Ranking minibinder variants against an Hpt domain-containing protein

The starting design is a 94-residue minibinder that lays two helices against an Hpt domain-containing protein from Candidatus Binatus sp. All structures and outcomes here are computational predictions, not experimental measurements.

Target sequence: MPDRVIVEVDEDLSDLIPGFMAHKRADINTIFDAVTRRDYAEIGRIAHRVKGEGGSYGFDAMTEIGRSLEHAAATRDDGAVTTLARQLLSYLDRVEVVFQPAKD

Starting design: MRKEEKDYILEKLADLLEGIHIDIQELRKYKDRESKILIQKGKALKRDVAKTFHIISDTPAEELDQRAMEKLEKLQKEFRELHKDVQETLKKLQ

Computed backbone of the complex, before any changes:
């Protein structure tokens, strides 16, 4: 069985998680389509948003994948884009979200 | 609103999320009262930005109007004020 990735999310954000994850899966599909159209600007815009959102929800691996995707789009590297998009999809499939109290 | 304008707003909201996150992470290196207060303010702003991002993402571009841009500008102002306070506090602690 593949190992789960535990992501600890602030309880205050709990109502946003289902929509957030659905949006990121849709973004991955858009990236795959954009590669076939060679639309690197669109890939870069999506990657930028993935990078910006990741850490705020506790999805730290998402931030790094988003940064790498943004770079791959800027260099028009189809192989890297495809590999990174698959990594993001695999990450989302393995995530198990645990909510924690909104305290420090 | 055009798709390009919606994309711009979402990109800037993502920039805010990243900036707030970085500020909170830096403050967590310290345990003084001022840092803890700013972490709580940062968390509240992060929640507002995240909710706005979600709403705008779910709204077709043609249904968005000037209020979306106005909300972005308000959140950007709030972050500039928060970030200034964070930088001043970190300078004292370092």
């Amino acid at each position: 069985m593949p190992d789960r990735v535990i992501v600890e999310v602030d309880e205050d954000l709990s109502d946003l998680i289902p929509g957030f994850m659905a949006h990121k899966r849709a973004d991955i599909n858009t990236i795959f389509d954009a590669v076939t159209r060679r639309d690197y600007a669109e890939i870069g815009r999506i990657a930028h948003r993935v990078k910006g959102e990741g850490g705020s929800y506790g999805f730290d691996a998402m931030t790094e994948i988003g940064r790498s995707l943004e770079h791959a789009a800027a260099t028009r590297d189809d192989g890297a884009v495809t590999t990174l998009a698959r990594q993001l999809l695999s990450y989302l499939d393995r995530v198990e979200v645990v909510f924690q109290p909104a305290k420090d | 609103m055009r798709k390009e304008e919606k994309d711009y707003i979402l990109e800037k909201l993502a920039d805010l999320l990243e900036g707030i996150h970085i500020d909170i992470q830096e403050l967590r290196k310290y345990k003084d009262r001022e840092s803890k207060i700013l972490i709580q303010k940062g968390k509240a702003l992060k929640r507002d930005v995240a909710k706005t991002f979600h709403i705008i993402s779910d709204t077709p571009a043609e249904e968005l109007d000037q209020r979306a841009m106005e909300k972005l500008e308000k959140l950007q102002k709030e972050f500039r004020e928060l970030h200034k306070d964070v930088q001043e506090t970190l300078k004292k602690l370092q």

On binder helix 1, Asp7 forms salt bridges with target Arg45 and Arg49, while Ala14, Leu17 and His21 follow the target's surface from Arg49 to Ser56. On helix 2, Phe53 rests on target Arg49 and Glu53, and His54 on target Leu16, Gly19 and His23.

1. The first round tries L10M/R47E. Binder Leu10, on helix 1, grazes target Arg49, and binder Arg47, on helix 2, just reaches target Asp12 and Leu13. The pair is strongly disfavored by the calculation, so the start remains the running best. No reliable pose emerges for this variant. A glutamate near target Asp12 could be repelled, but its effect can't be separated from the methionine's.

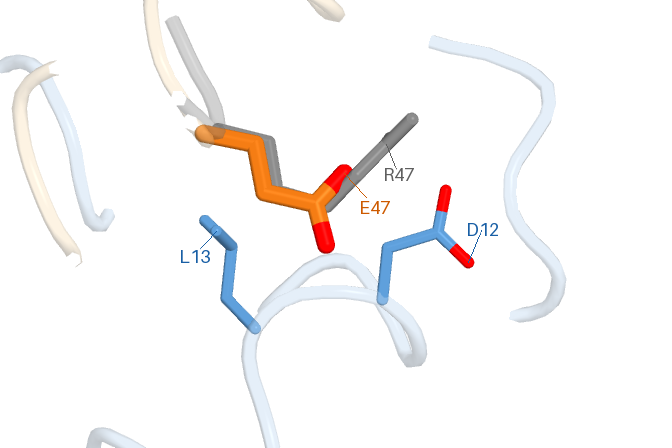
R47E beside target Asp12 and Leu13, with the old side chain gray, the new one orange and target residues blue. The close-ups each come from a single predicted structure, whose polar contacts are dashed; some don't hold up in repeat predictions, and the text doesn't count them.

2. E11S shortens a helix 1 glutamate that lies against target Arg45 and His48. Computed binding goes up, and the mutation is carried forward. Serine only brushes target His48 and Arg49. Elsewhere, a like-charge approach between binder Lys3 and target Arg45 disappears, and binder Ile39 settles on target Asp104. A smaller residue may let the helix seat more comfortably, though the serine's own contacts don't explain the gain.

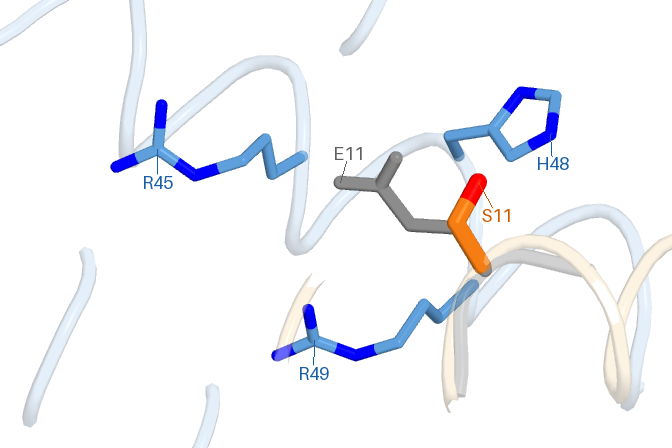
E11S with target Arg45, His48 and Arg49.

3. Q40M/R47P changes two helix 2 residues. Gln40 skims target Lys103 and Asp104, while Arg47 now hydrogen-bonds to the backbone of target Asp12 and pairs with target Asp15. The variant ranks far lower than the running best. Met40 finds no stable partner, Pro47 sits on target Leu13, and binder Arg28 and Lys43 lose salt bridges. Proline, which lacks a backbone NH and tends to distort helices, is the likelier culprit, though it isn't tested alone.

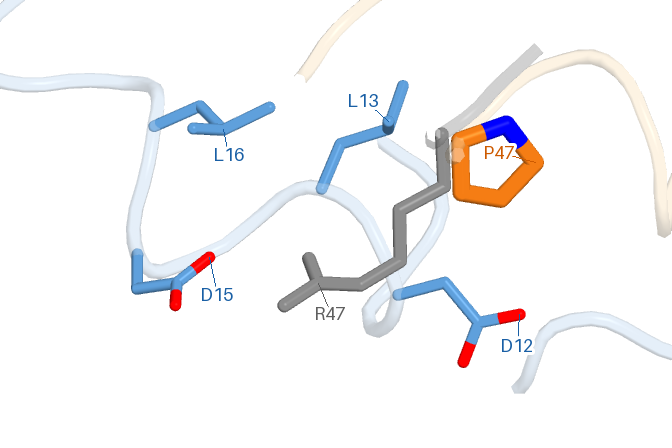
R47P with target Asp12, Leu13, Asp15 and Leu16.

4. E18I replaces the helix 1 glutamate lying over target Gly52. Computed binding drops sharply. Isoleucine covers the same glycine, but binder His21 loses its packing against target Ser56. Glycine lets a partner come close to the target's backbone, and a stiff, beta-branched side chain may fit that approach less well than a flexible, polar one.

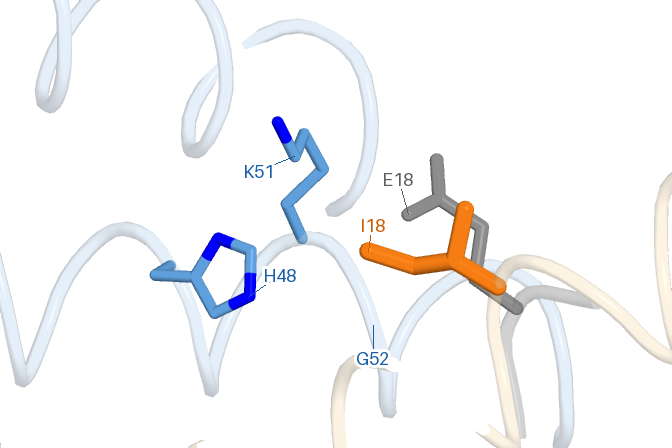
E18I with target His48, Lys51 and Gly52.

5. Next comes H21N/K43Q. His21, on helix 1, hydrogen-bonds to the backbone of target Gly55 and covers both it and Ser56. Lys43, on helix 2, forms salt bridges with target Asp10 and Asp104. The calculation heavily disfavors the pair. The pose is too uncertain to read contacts from, so losing the ring, the charge or both could be responsible.

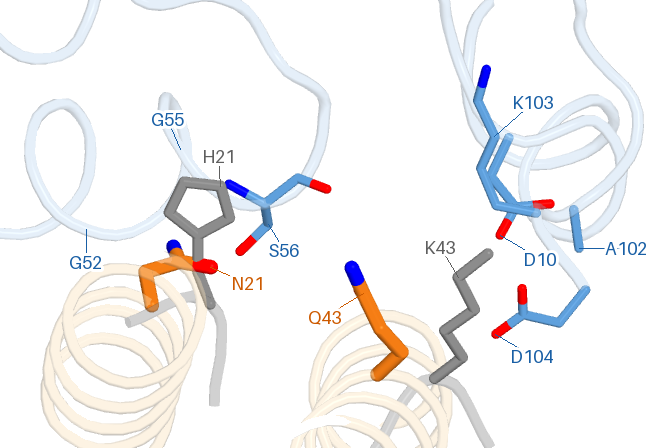
H21N/K43Q with target residues including Asp10, Gly55, Ser56 and Asp104.

6. K46R alters a helix 2 lysine that leans on target Ser56 and hydrogen-bonds to its backbone. This ranks higher and becomes the running best. Arg46 packs against target Asp10, Leu13 and Ser56 and forms salt bridges with Asp10 and Asp12. Binder Arg28 takes over from Lys43 at target Asp10, and binder Lys51 meets target Leu16. Arginine's longer reach and broad charged tip plausibly suit this acidic patch better than lysine does.

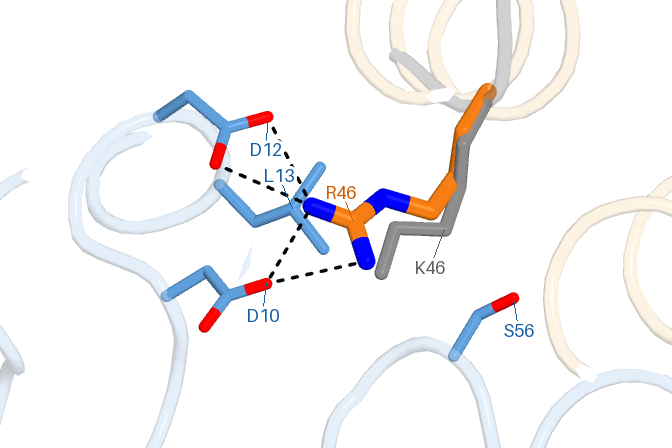
K46R with target Asp10, Asp12, Leu13 and Ser56.

7. E18I/H54K puts one mutation on each helix. Binder Glu18 lies on target Gly52, their backbones hydrogen-bonded, and binder His54 rests on target Gly19 and His23. Computed binding goes down steeply. Ile18 keeps the packing without the hydrogen bond, Lys54 hardly reaches target Gly19, and binder Asp58 loses its bond to target His23. E18I alone was already costly in round 4, so this says little about the lysine.

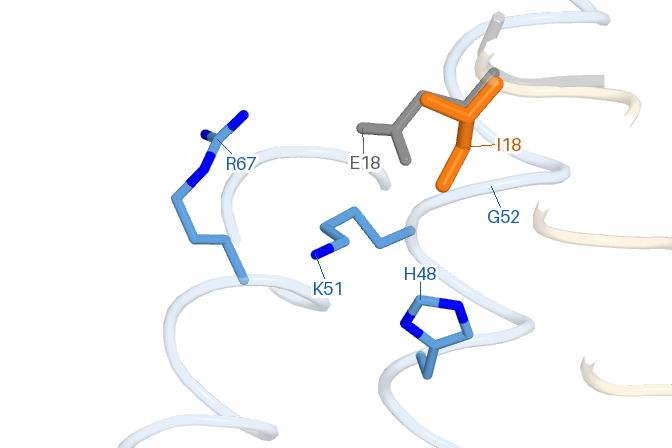
E18I with target His48, Lys51, Gly52 and Arg67.

8. R28H/H54I exchanges the helix 1 arginine that pairs with target Asp10 and Asp104, along with the histidine on target Gly19 and His23. The ranking is essentially unchanged, and neither mutation is kept. His28 has no lasting contact, while Ile54 lies against target Leu16 and His23. Binder Lys43 switches from target Asp104 to Asp10. That switch may partly cover for the arginine, and nonpolar packing seems adequate at position 54, although opposing effects could be cancelling.

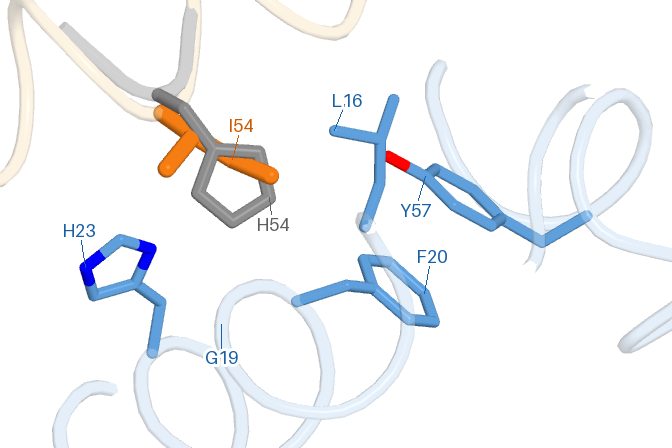
H54I with target Leu16, Gly19, Phe20, His23 and Tyr57.

9. D15Y/L17Q falls in the middle of helix 1. Binder Asp15 hydrogen-bonds to target His48, and binder Leu17 touches target Glu53 and makes a backbone hydrogen bond to target Ser56. The result ranks far below the running best. Tyr15 only grazes target His48, Gln17 sits loosely by target Gly52, Glu53, Ser56 and Tyr57, and binder Glu18 loses its backbone bond to Gly52. Extra bulk at 15 or polarity at 17 may loosen this stretch, and contacts gained by binder Arg28 and His54 apparently don't compensate.

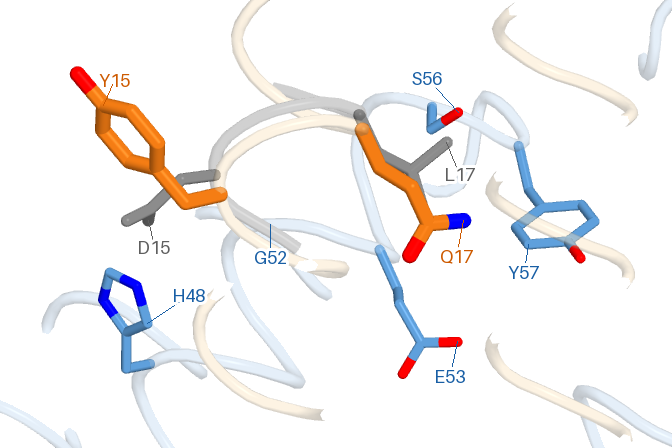
D15Y/L17Q with target His48, Gly52, Glu53, Ser56 and Tyr57.

10. R47Y/S57Y places two tyrosines on helix 2. Arg47 holds target Asp15 and the backbone of Asp12, whereas Ser57 scarcely reaches target His23. The calculation favors the pair, and both join the running best. Tyr47 hydrogen-bonds to target Asp15 and lies against it and Leu16. Binder Tyr57 spans target His23 and Asp27, hydrogen-bonding to the histidine's backbone and to the aspartate. Rings tipped with hydroxyls probably suit this partly polar surface, but this round can't divide the credit.

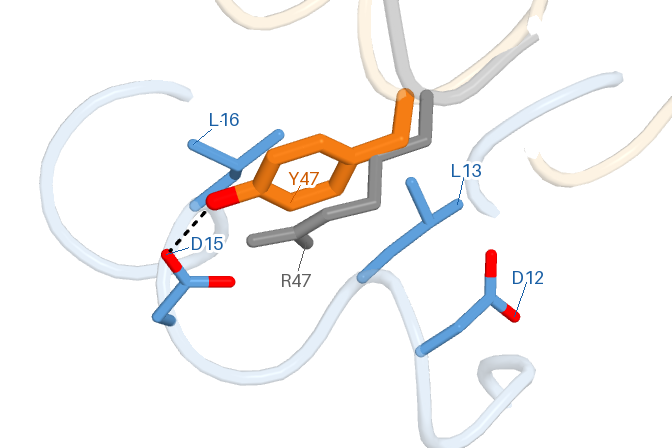
R47Y with target Asp12, Leu13, Asp15 and Leu16.

11. R46I swaps out the arginine that packs against target Asp10 and Leu13 and pairs with Asp10 and Asp12. Computed binding holds about level, and Arg46 stays. Ile46 rests on target Ser56, binder Leu17 gains packing with target Glu53 and Ser56, and binder Lys43 moves to target Asp10. These contacts may offset the lost salt bridges, so a charge at 46 looks dispensable in this background.

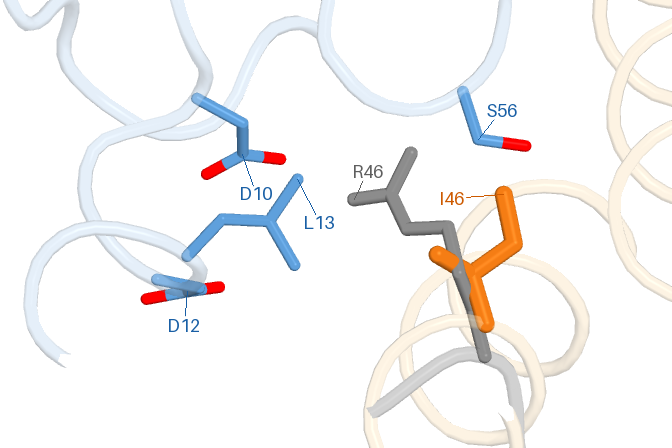
R46I with target Asp10, Asp12, Leu13 and Ser56.

12. Q40K/Y47R changes the glutamine now bonded to the backbone of target Asp104 and the tyrosine on target Asp15 and Leu16. The calculation shows no real preference, leaving the running best in place. Lys40 only skims Asp104, while Arg47 recovers its links to target Asp12 and Asp15. Arginine and tyrosine both seem workable at 47, which hints, without proving it, that S57Y mattered more in round 10.

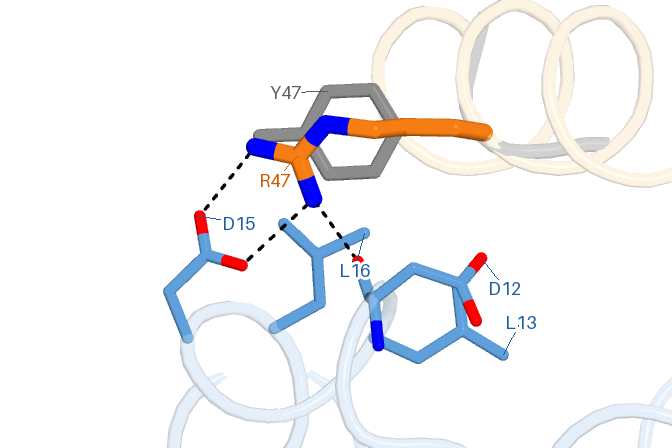
Y47R with target Asp12, Leu13, Asp15 and Leu16.

13. I39Y enlarges a helix 2 residue that leans on Asp104, the target's last residue. It ranks about the same and isn't adopted. Tyr39 makes no consistent contact, and binder Arg28 and Lys43 both lose their salt bridges to Asp104. Chain ends are often mobile, which may be why these contacts appear to be worth little.

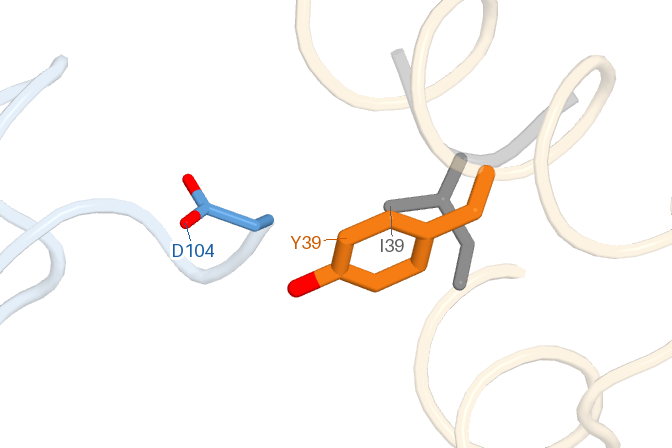
I39Y with target Asp104.

14. K51H/H54Q stays on helix 2. Lys51 now only brushes target Leu16, while His54 nestles among target Leu16, Gly19, Phe20 and His23, bonding to the backbones of Leu16 and Phe20. Computed binding hardly moves, and the running best stands. His51 packs against Leu16, and Gln54 keeps the histidine's contacts except those to Phe20. Glutamine has similar reach and can also donate a hydrogen bond, so it is probably a fair substitute.

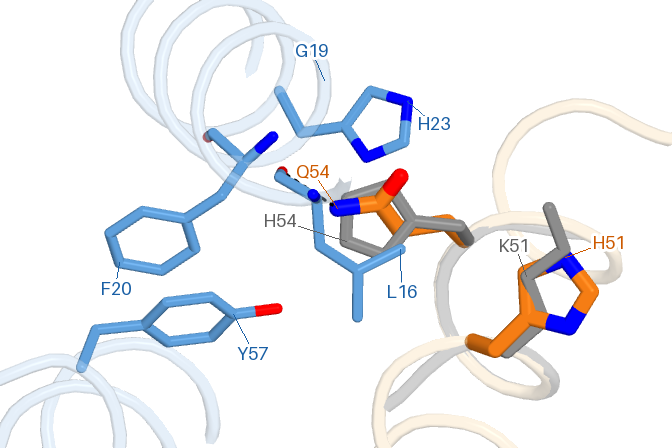
K51H/H54Q with target Leu16, Gly19, Phe20, His23 and Tyr57.

15. Q40I changes only the helix 2 glutamine bonded to the backbone of target Asp104. The mutation is neither favored nor disfavored to any clear degree, so Gln40 remains. Isoleucine has no persistent contact with the target, again suggesting that holding its tail contributes little.

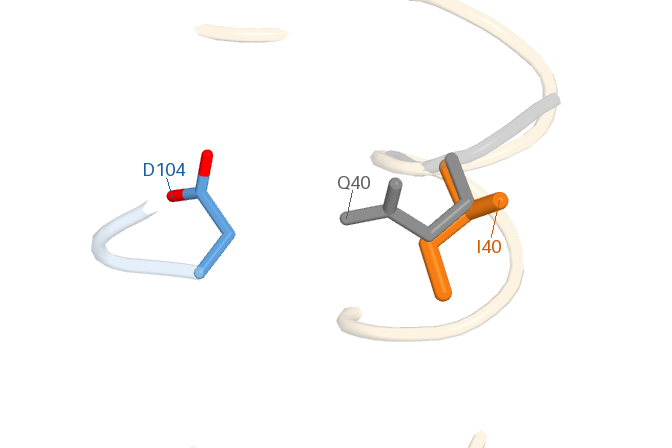
Q40I with target Asp104.

16. A14W replaces the helix 1 alanine that sits against target Arg49 and Gly52. The variant ranks much lower and is set aside. Tryptophan reaches target Phe20, Arg49, Glu53, Ser56 and Tyr57. However, binder Leu17 loses its backbone bond to Ser56, and binder Glu18 and Phe53 lose their packing on target Gly52 and Glu53, respectively. The large ring likely props the helices apart, gaining contacts at its neighbors' expense.

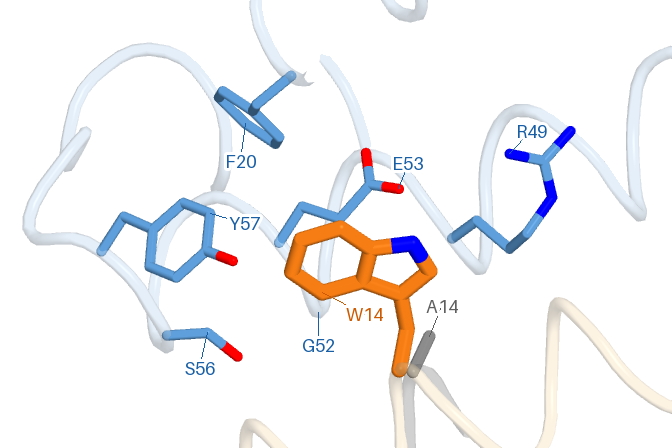
A14W with target Phe20, Arg49, Gly52, Glu53, Ser56 and Tyr57.

The best design overall comes from round 10. It carries E11S/K46R/R47Y/S57Y, ranks far above the start and has a confidently predicted interface.

Final design: MRKEEKDYILSKLADLLEGIHIDIQELRKYKDRESKILIQKGKALRYDVAKTFHIIYDTPAEELDQRAMEKLEKLQKEFRELHKDVQETLKKLQ

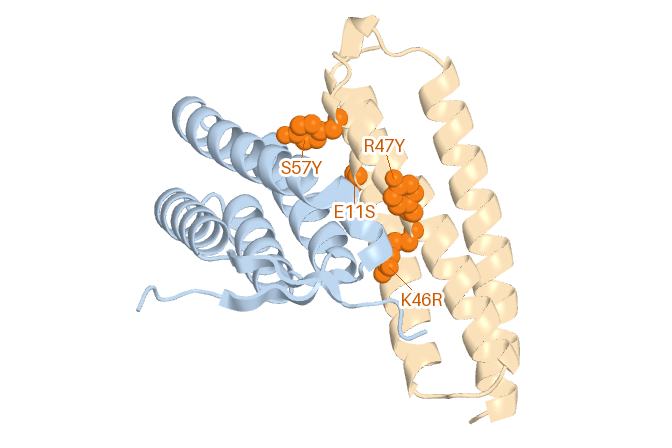
The whole final complex, with the target pale blue, the binder pale orange and side chains that differ from the start as orange spheres.

Against this target, the predictions favor a close fit of binder helix 1 along the stretch from target His48 to Ser56. The preferred binder residues are small at 11 and 14, with Asp15 bonding to target His48, nonpolar Leu17, flexible Glu18 over target Gly52, and His21 on target Gly55. The evidence for 15, 17 and 21 comes only from paired mutations. Binder Asp7 and Phe53 also engage target Arg49, but are never varied.

On helix 2, the predictions favor arginine over lysine at 46, near target Asp10 and Asp12, with isoleucine about level with arginine in the later background. They also favor the tyrosine pair at 47 and 57, facing target Asp15, Leu16, His23 and Asp27, although arginine appears to serve at 47 too. Binder position 54 seems to accept histidine, glutamine or isoleucine, and contacts with target Asp104 look optional.

The clearest things to avoid, by these predictions, are tryptophan at binder position 14 and isoleucine at 18. Proline or glutamate at 47 is also suspect, as are the pairs D15Y/L17Q and H21N/K43Q.